# Redesigning a nanobody against a cyclic nucleotide-binding domain

The target is a cyclic nucleotide-binding domain-containing protein from Nocardioidaceae, possibly just one domain of it.

Target sequence: MRRDRFAPDPETIARLKELSGLNDNDVQKVAELGRLVHLPDSWSLILETTPADAAYYILEGEVSVRRGGEEVATLGPGTFIGEAAIMNHSIRSAAVVTKTEVTALNFTPESGRELVAAVPSIGEAIAEADAERTADNAGE

Starting nanobody (VHH) sequence: QVQLQESGGGLVQAGGSLRLSCAASGSDLGIALITWYRQAPGKQREWVATMLNTGRPTYASSVEGRFTLSRDNAKNTVYLQMNSLKPEDTAVYYCNLRFLILQYWGQGTQVTVSS

The two are predicted to dock like this:
């Protein structure tokens, strides 16, 4: 199914700007590369120990991070979920389930790579976070 | 560079109120998102509330209607007014500054609500 329009809706743009702090051009690129999704409560976004094939940026709502069947954290808007798909990690360490209705931008590994290429500030933040996570794992 | 200092925690009776403060310094990153998380002993870190960079707040359902965020831009400080406190609100409250996936954490401030 091709998109009938390439212009993201104004509410998504406004919410992204509020959450990300990106300039107008970069916000537009993020919104164009992501797919807007609306998810009901109790929806499984990410399954533990599966290949990294999707990432989400939460625009509205709350999610539960679960490991071994137990909730280990909850997260709200402005949070990347499953960034392994962008950071080229191969295995998910936790499951993610919605606690409320959630509005998010969805990225594939391909659109995540395009995002990093198109928005340098995101690429820099991802590289810095990945370096920190890799160093921590090596020491642990 | 970026530093966050929480304050305002303490011991309070159920039904009481406290106001937490999160003062940010090292403003080269600007004010992106300031979020309160909490963590009770033996429990996981729970999202509480986020102040959007426009000053508009959003809340977890567990605290909506009881907690209020506000911001003083001159002091680069976000406040969490906590009313109608319950024993289950007992936790260490952490301030977090986020730019996309990059995060900075404060040291936390203890809130204890006695029954």
């Amino acid at each position: 199914m091709r998109r009938d329009r390439f212009a993201p809706d104004p509410e998504t743009i406004a919410r992204l700007k509020e959450l990300s702090g990106l300039n107008d051009n970069d916000v537009q690129k993020v919104a164009e590369l992501g797919r807007l999704v609306h998810l009901p409560d109790s929806w499984s976004l990410i399954l533990e120990t599966t290949p990294a094939d999707a990432a989400y940026y939460i625009l509205e709502g709350e999610v539960s991070v679960r490991r071994g069947g137990e909730e280990v954290a909850t997260l709200g808007p402005g949070t990347f979920i499953g960034e392994a798909a962008i950071m080229n990690h191969s295995i998910r360490s936790a499951a993610v389930v919605t606690k409320t209705e959630v509005t998010a931008l969805n990225f594939t590994p391909e659109s995540g790579r395009e995002l990093v290429a198109a928005v340098p500030s995101i690429g820099e933040a991802i590289a810095e976070a990945d370096a920190e996570r890799t160093a921590d794992n090596a020491g642990e | 560079q970026v530093q966050l200092q929480e304050s305002g925690g303490g011991l309070v009776q159920a039904g009481g109120s406290l106001r937490l403060s999160c003062a940010a310094s090292g403003s080269d990153l600007g004010i992106a998102l300031i979020t309160w998380y909490r963590q009770a002993p033996g429990k996981q870190r729970e999202w509480v509330a986020t102040m959007l960079n426009t000053g508009r707040p959003t809340y977890a359902s567990s605290v909506e209607g009881r907690f209020t965020l506000s911001r003083d831009n001159a002091k680069n400080t976000v406040y969490l007014q906590m009313n109608s406190l319950k024993p289950e609100d007992t936790a260490v409250y952490y301030c977090n500054l986020r730019f996309l996936i990059l995060q900075y954490w404060g040291q936390g401030t203890q809130v204890t609500v006695s029954s």

Both chains are numbered sequentially, without an antibody numbering scheme. The site spans a helix and loop around target Glu18 to Leu22, strands bearing Thr74 and Phe80, and a helix around Ile122. The nanobody's CDR2 loop meets Glu18, its framework pairs with the backbone of Thr74, and CDR3 rests on Leu22, Phe80 and Ile122.

All structures and effects on binding are computed judgments, and none is measured. Each trial makes replacements in the nanobody and is compared with the working design, the best so far.

## Trial 1: T58F and R98Q

Binder Thr58 in CDR2 rests on target Pro77, while Arg98 in CDR3 grazes target Gly78 and Thr79. Under T58F and R98Q, the interface is predicted to become much weaker. No reliable pose emerges, so neither the added ring nor the lost charge can be singled out. The starting sequence remains the working design.

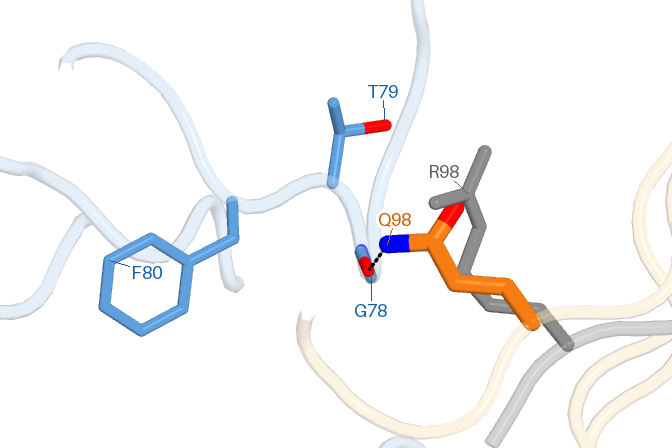
R98Q beside target Gly78, Thr79 and Phe80, with the old side chain gray, the new one orange and target residues blue. Each close-up shows one of several predicted models, with close polar atoms joined by dashes; the text goes by what most predictions agree on, which may be fewer bonds.

## Trial 2: L52A and I101F

Binder Leu52 in CDR2 packs against target Glu18 and Leu19, and Ile101 in CDR3 against target Phe80, Ala125, Ile126 and Ala129. With L52A and I101F, predicted affinity falls, and both are dropped.

Ala52 reaches only Glu18, and Phe101 trades Ala129 for Glu83. Binder Asn53 loses hydrogen bonds to the backbone of target Lys17 and Glu18, suggesting a loosened CDR2.

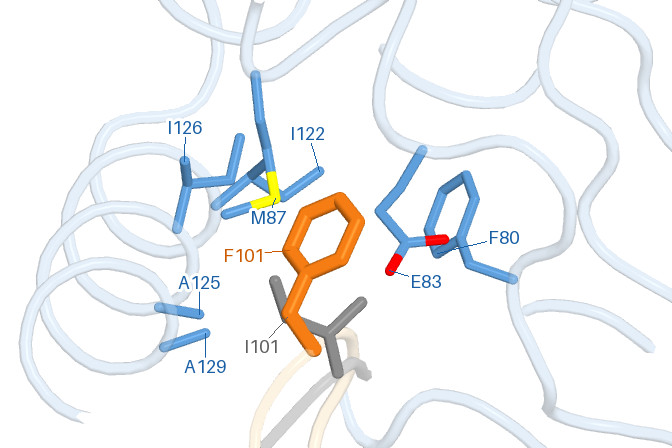
I101F among target Phe80, Glu83, Ala125 and Ile126.

## Trial 3: L52A and F99Q

Binder Leu52 touches target Glu18 and Leu19, while Phe99 in CDR3 skims the target from Ser20 to Leu22. L52A with F99Q makes predicted binding weaker, and the pair is discarded.

Ala52 again gives up Leu19, and Gln99 only brushes target Ala125. Binder Trp47 and Asn53 both lose hydrogen bonds to the target backbone, so the disturbance appears to spread across the interface.

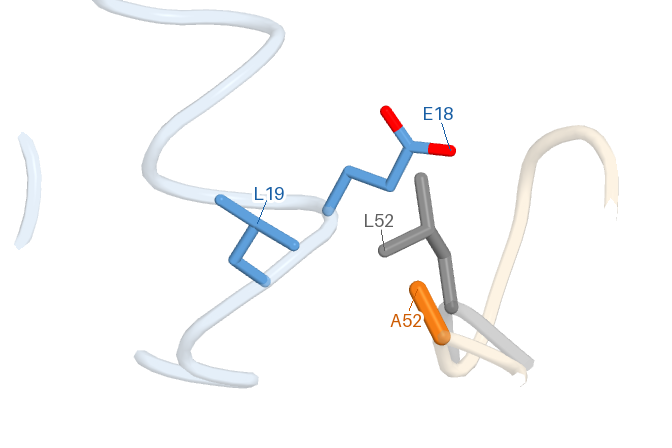
L52A beside target Glu18 and Leu19.

## Trial 4: L52M and T54N

Alongside Leu52, binder Thr54 packs against target Glu18 and hydrogen-bonds to it. Under L52M and T54N, the modelled interface becomes weaker, so the working design stands. The pose is uncertain, though exchanging a hydroxyl for an amide may disturb the bond to Glu18.

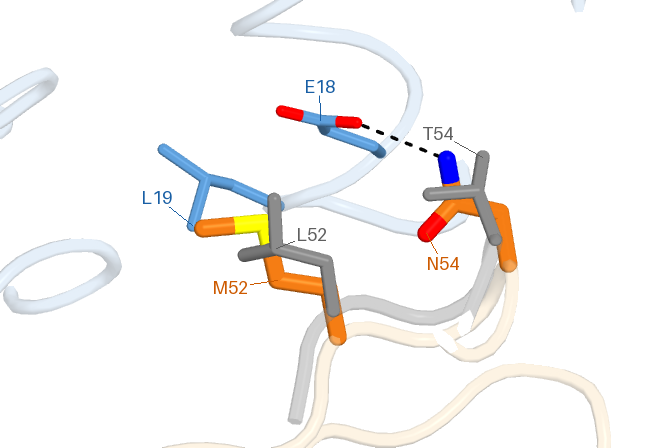
L52M and T54N beside target Glu18 and Leu19.

## Trial 5: T54R and R98Q

Binder Thr54 bonds to target Glu18, and Arg98 lies lightly against target Gly78 and Thr79. With T54R and R98Q, computed affinity falls steeply, and neither is kept. Arginine could in principle pair with glutamate, but there is no dependable pose to support that idea.

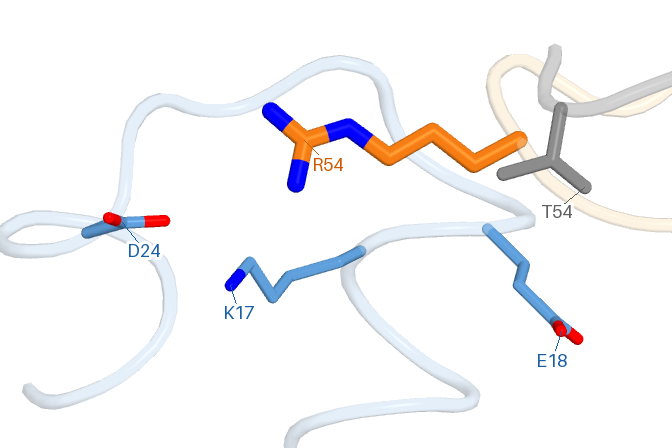
T54R near target Lys17, Glu18 and Asp24.

## Trial 6: L33Y and L100S

Binder Leu33 in CDR1 touches target Leu19 and Gly78, and Leu100 in CDR3 touches target Ser20, Leu22 and Ile122. L33Y with L100S makes predicted binding much weaker, and both leucines stay. The complex cannot be placed with confidence. Tyrosine may crowd its site, or serine may leave a nonpolar patch uncovered.

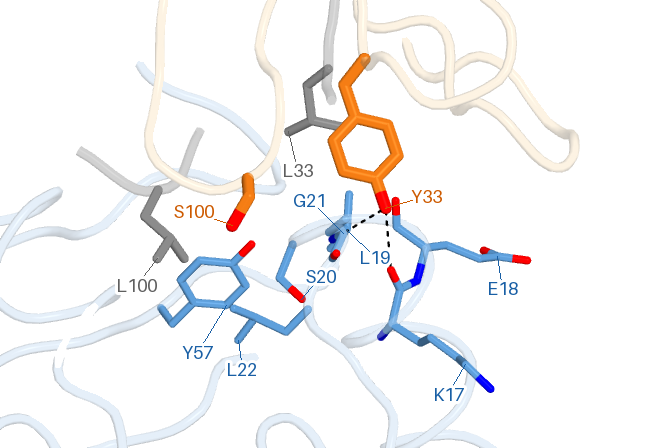
L33Y and L100S near target Leu19, Ser20, Leu22 and Tyr57.

## Trial 7: L52A and T54S

Binder Leu52 and Thr54 both contact target Glu18, with Leu52 also reaching Leu19. Under L52A and T54S, the interface is predicted to become much stronger, and this variant becomes the working design.

Ser54 keeps the hydrogen bond and Ala52 still touches Glu18, although binder Thr58 eases away from target Pro77. The contacts do not explain the gain. Smaller side chains may let CDR2 settle better, but L52A appears in two earlier setbacks, so the credit belongs to the pair.

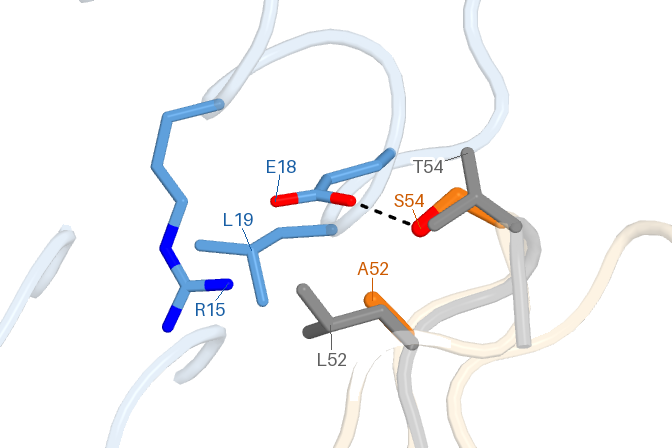
L52A and T54S near target Arg15, Glu18 and Leu19.

## Trial 8: S54N and L100F

Binder Ser54 bonds to target Glu18, while Leu100 now covers target Ser20, Leu22, Ile122 and Ala125. With S54N and L100F, predicted affinity falls sharply, and both are set aside.

Phe100 extends to target Tyr57 and Phe80 and forms a backbone hydrogen bond with Ser20. Asn54, however, no longer bonds to Glu18. That loss may outweigh the new packing, or the ring itself may strain CDR3.

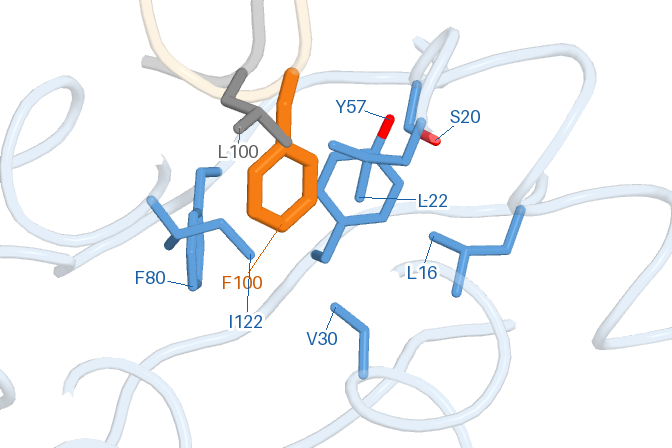
L100F among target Ser20, Leu22, Tyr57, Phe80 and Ile122.

## Trial 9: R98Q and L102N

In CDR3, binder Arg98 now packs against target Thr79, and Leu102 against target Glu128. R98Q with L102N makes modelled binding much weaker, leaving the working design unchanged.

Gln98 hydrogen-bonds to the backbone of target Gly78, and Asn102 shifts to Ala125. The new bond apparently cannot repay the loss of charge or nonpolar surface.

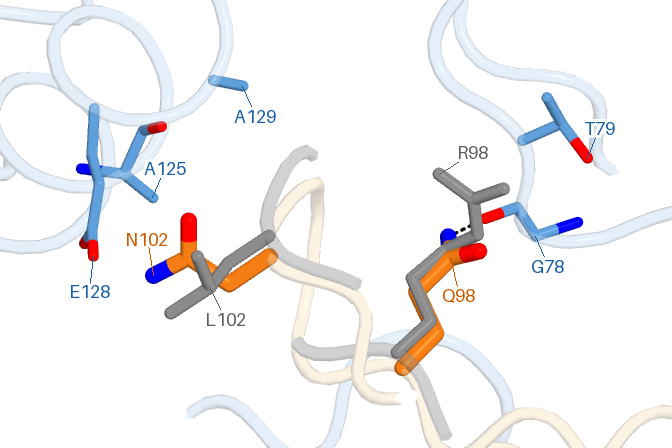
R98Q and L102N near target Gly78, Thr79, Ala125 and Glu128.

## Trial 10: T58V and I101V

Binder Thr58 lies just within reach of target Arg15 and Pro77, and Ile101 sits on target Phe80, Ala125 and Ile126. Under T58V and I101V, the predicted interface becomes much weaker, and neither is adopted.

Val58 packs against Pro77, Val101 adds Glu83, and binder Phe99 gains target Ser121. Yet binder Asn53 loses its packing on Glu18 and hydrogen bonds to the Lys17 and Glu18 backbone, which may matter more.

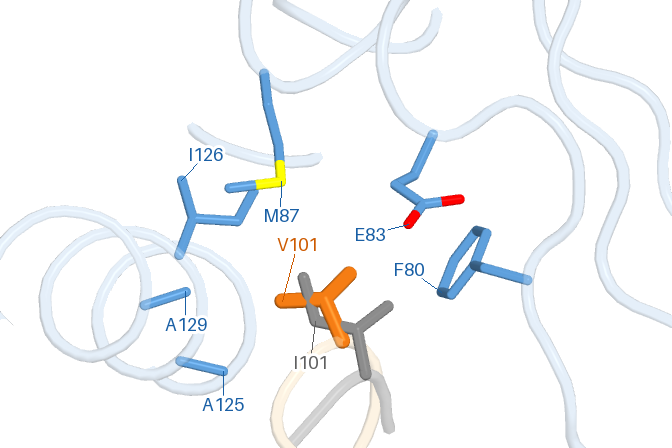
I101V near target Phe80, Glu83, Ala125 and Ile126.

## Trial 11: R98E and I101M

Binder Arg98 leans on target Thr79, and Ile101 on the nonpolar patch by target Phe80. With R98E and I101M, computed affinity falls a long way, and both are rejected. No trustworthy pose results. The charge reversal may suit this acidic target poorly, though the flexible methionine could also contribute.

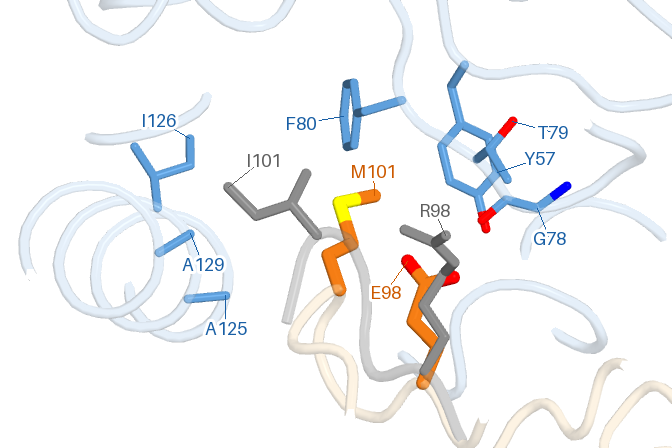
R98E and I101M laid onto the working design's pose, near target Thr79, Phe80 and Ile126.

## Trial 12: S54A and I101V

Binder Ser54 offers its hydroxyl to target Glu18, while Ile101 contacts target Phe80, Ala125 and Ile126. S54A with I101V makes predicted binding much weaker, so the pair is dropped.

Ala54 cannot form the side-chain bond and hardly reaches Glu18. Val101 keeps the old contacts and adds Ala129. Binder Asn53 slips as in trial 10, which shares I101V, so the missing hydroxyl may not be the only cause.

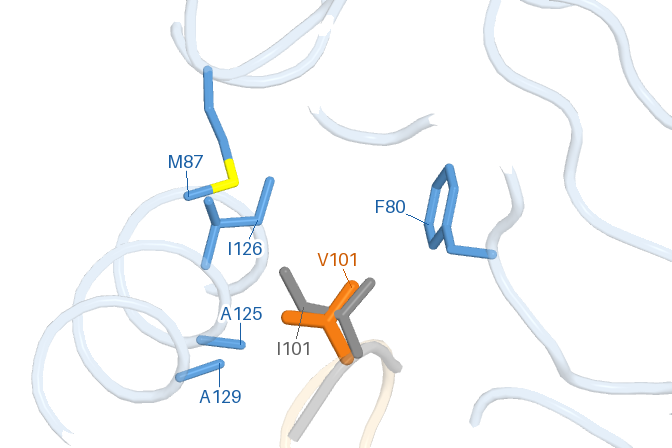
I101V near target Phe80, Ala125, Ile126 and Ala129.

## Trial 13: S54G and L100S

Binder Ser54 holds target Glu18, and Leu100 lies against target Leu22, Ile122 and their neighbours. Under S54G and L100S, the interface is expected to become much weaker, and the working design stays. No convincing pose is found, plausibly because a hydrogen bond and a nonpolar contact are removed together.

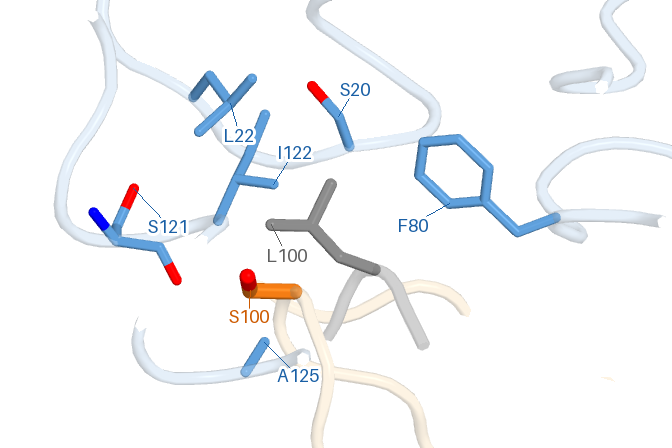
L100S laid onto the working design's pose, near target Ser20, Leu22, Ile122 and Ala125.

## Trial 14: N53I and I101F

Binder Asn53 hydrogen-bonds to the backbone of target Lys17 and Glu18, and Ile101 packs against target Phe80, Ala125 and Ile126. With N53I and I101F, predicted affinity rises, and both enter the working design.

Ile53 gives up the side-chain bonds but keeps its packing and backbone bond with Glu18. Phe101 moves onto target Ser20, Leu22, Tyr57, Phe80 and Ile122, the pocket Phe100 occupies in trial 8. Binder Leu100 gains a backbone bond with Ser20 in place of packing there, and both it and Phe99 settle on target Gly21. Binder Tyr37 and Arg98 lose packing on target Leu75 and Thr79, respectively.

Filling this largely nonpolar pocket while Ser54 still holds Glu18 may explain the gain. Phe101 misses the pocket in trial 2, so its value probably depends on context.

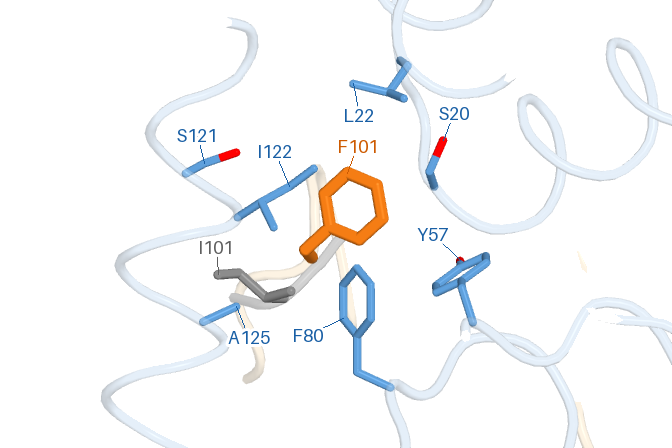
I101F among target Leu22, Tyr57, Phe80 and Ile122, with the old binder laid onto the new pose.

## Trial 15: R98W and F101G

Binder Arg98 skims target Gly78 and Thr79, while Phe101 fills the pocket by target Tyr57 and Phe80. R98W with F101G makes predicted binding much weaker, and neither is kept. The pose is unresolved. Glycine would empty the pocket, although every trial replacing Arg98 also fares badly.

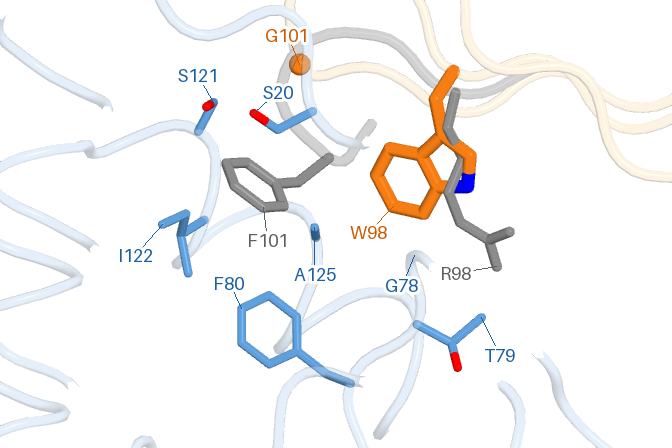
R98W and F101G laid onto the working design's pose, near target Thr79, Phe80 and Ile122.

## Trial 16: L102N and Q103Y

Binder Leu102 now packs along target Ser121, Glu124 and Ala125, and its CDR3 neighbour Gln103 has no lasting contact. Under L102N and Q103Y, the modelled interface becomes much weaker, and both are discarded.

Asn102 retains only Ala125, and Tyr103 just brushes target Glu132 and Arg133. Binder Leu100 moves toward target Tyr57 and Ile122, losing its backbone bond with Ser20, while Phe101 picks up Glu83. Binder Arg56 also loses a salt bridge with target Glu60. Leu102 may therefore help hold CDR3 in position.

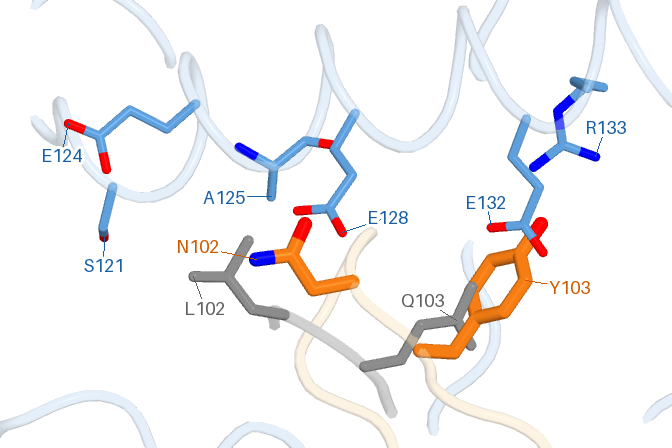
L102N and Q103Y near target Ser121, Glu124, Ala125, Glu132 and Arg133.

## The final design

The best design comes from trial 14 and carries L52A, N53I, T54S and I101F. Its interface is modelled with confidence, and it is predicted to bind much more strongly than the start.

Final sequence: QVQLQESGGGLVQAGGSLRLSCAASGSDLGIALITWYRQAPGKQREWVATMAISGRPTYASSVEGRFTLSRDNAKNTVYLQMNSLKPEDTAVYYCNLRFLFLQYWGQGTQVTVSS

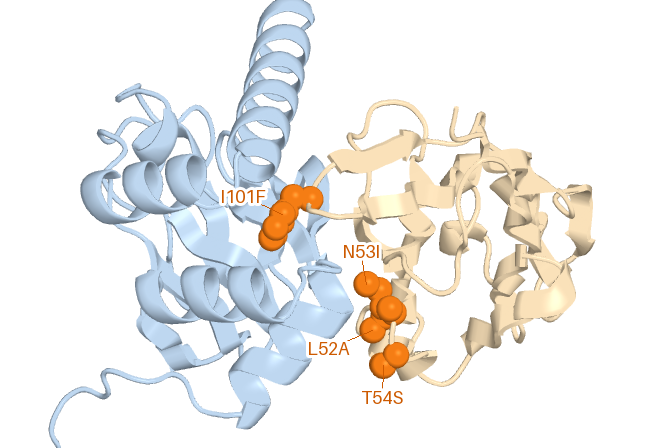
The final complex, with the target pale blue, the binder pale orange and side chains that differ from the start as orange spheres.

## What this target wants

Around target Glu18, the predictions favor a compact CDR2, with binder Ala52 paired with a small hydroxyl at 54. Ile53 keeps a backbone bond there, and Arg56 forms salt bridges with target Glu18 and Glu60.

In CDR3, they favor an aromatic ring at 101 in the pocket lined by target Leu22, Tyr57, Phe80 and Ile122, flanked by binder leucines at 100 and 102. The framework, unchanged throughout, supplies backbone bonds from binder Gln44, Arg45 and Trp47 to target Val72 and Thr74.

The predictions disfavor variants that remove the hydroxyl at 54, replace Arg98, shrink residue 101, or put polar side chains at 100 or 102. Because every replacement is tested with a partner, these preferences are inferences from combinations.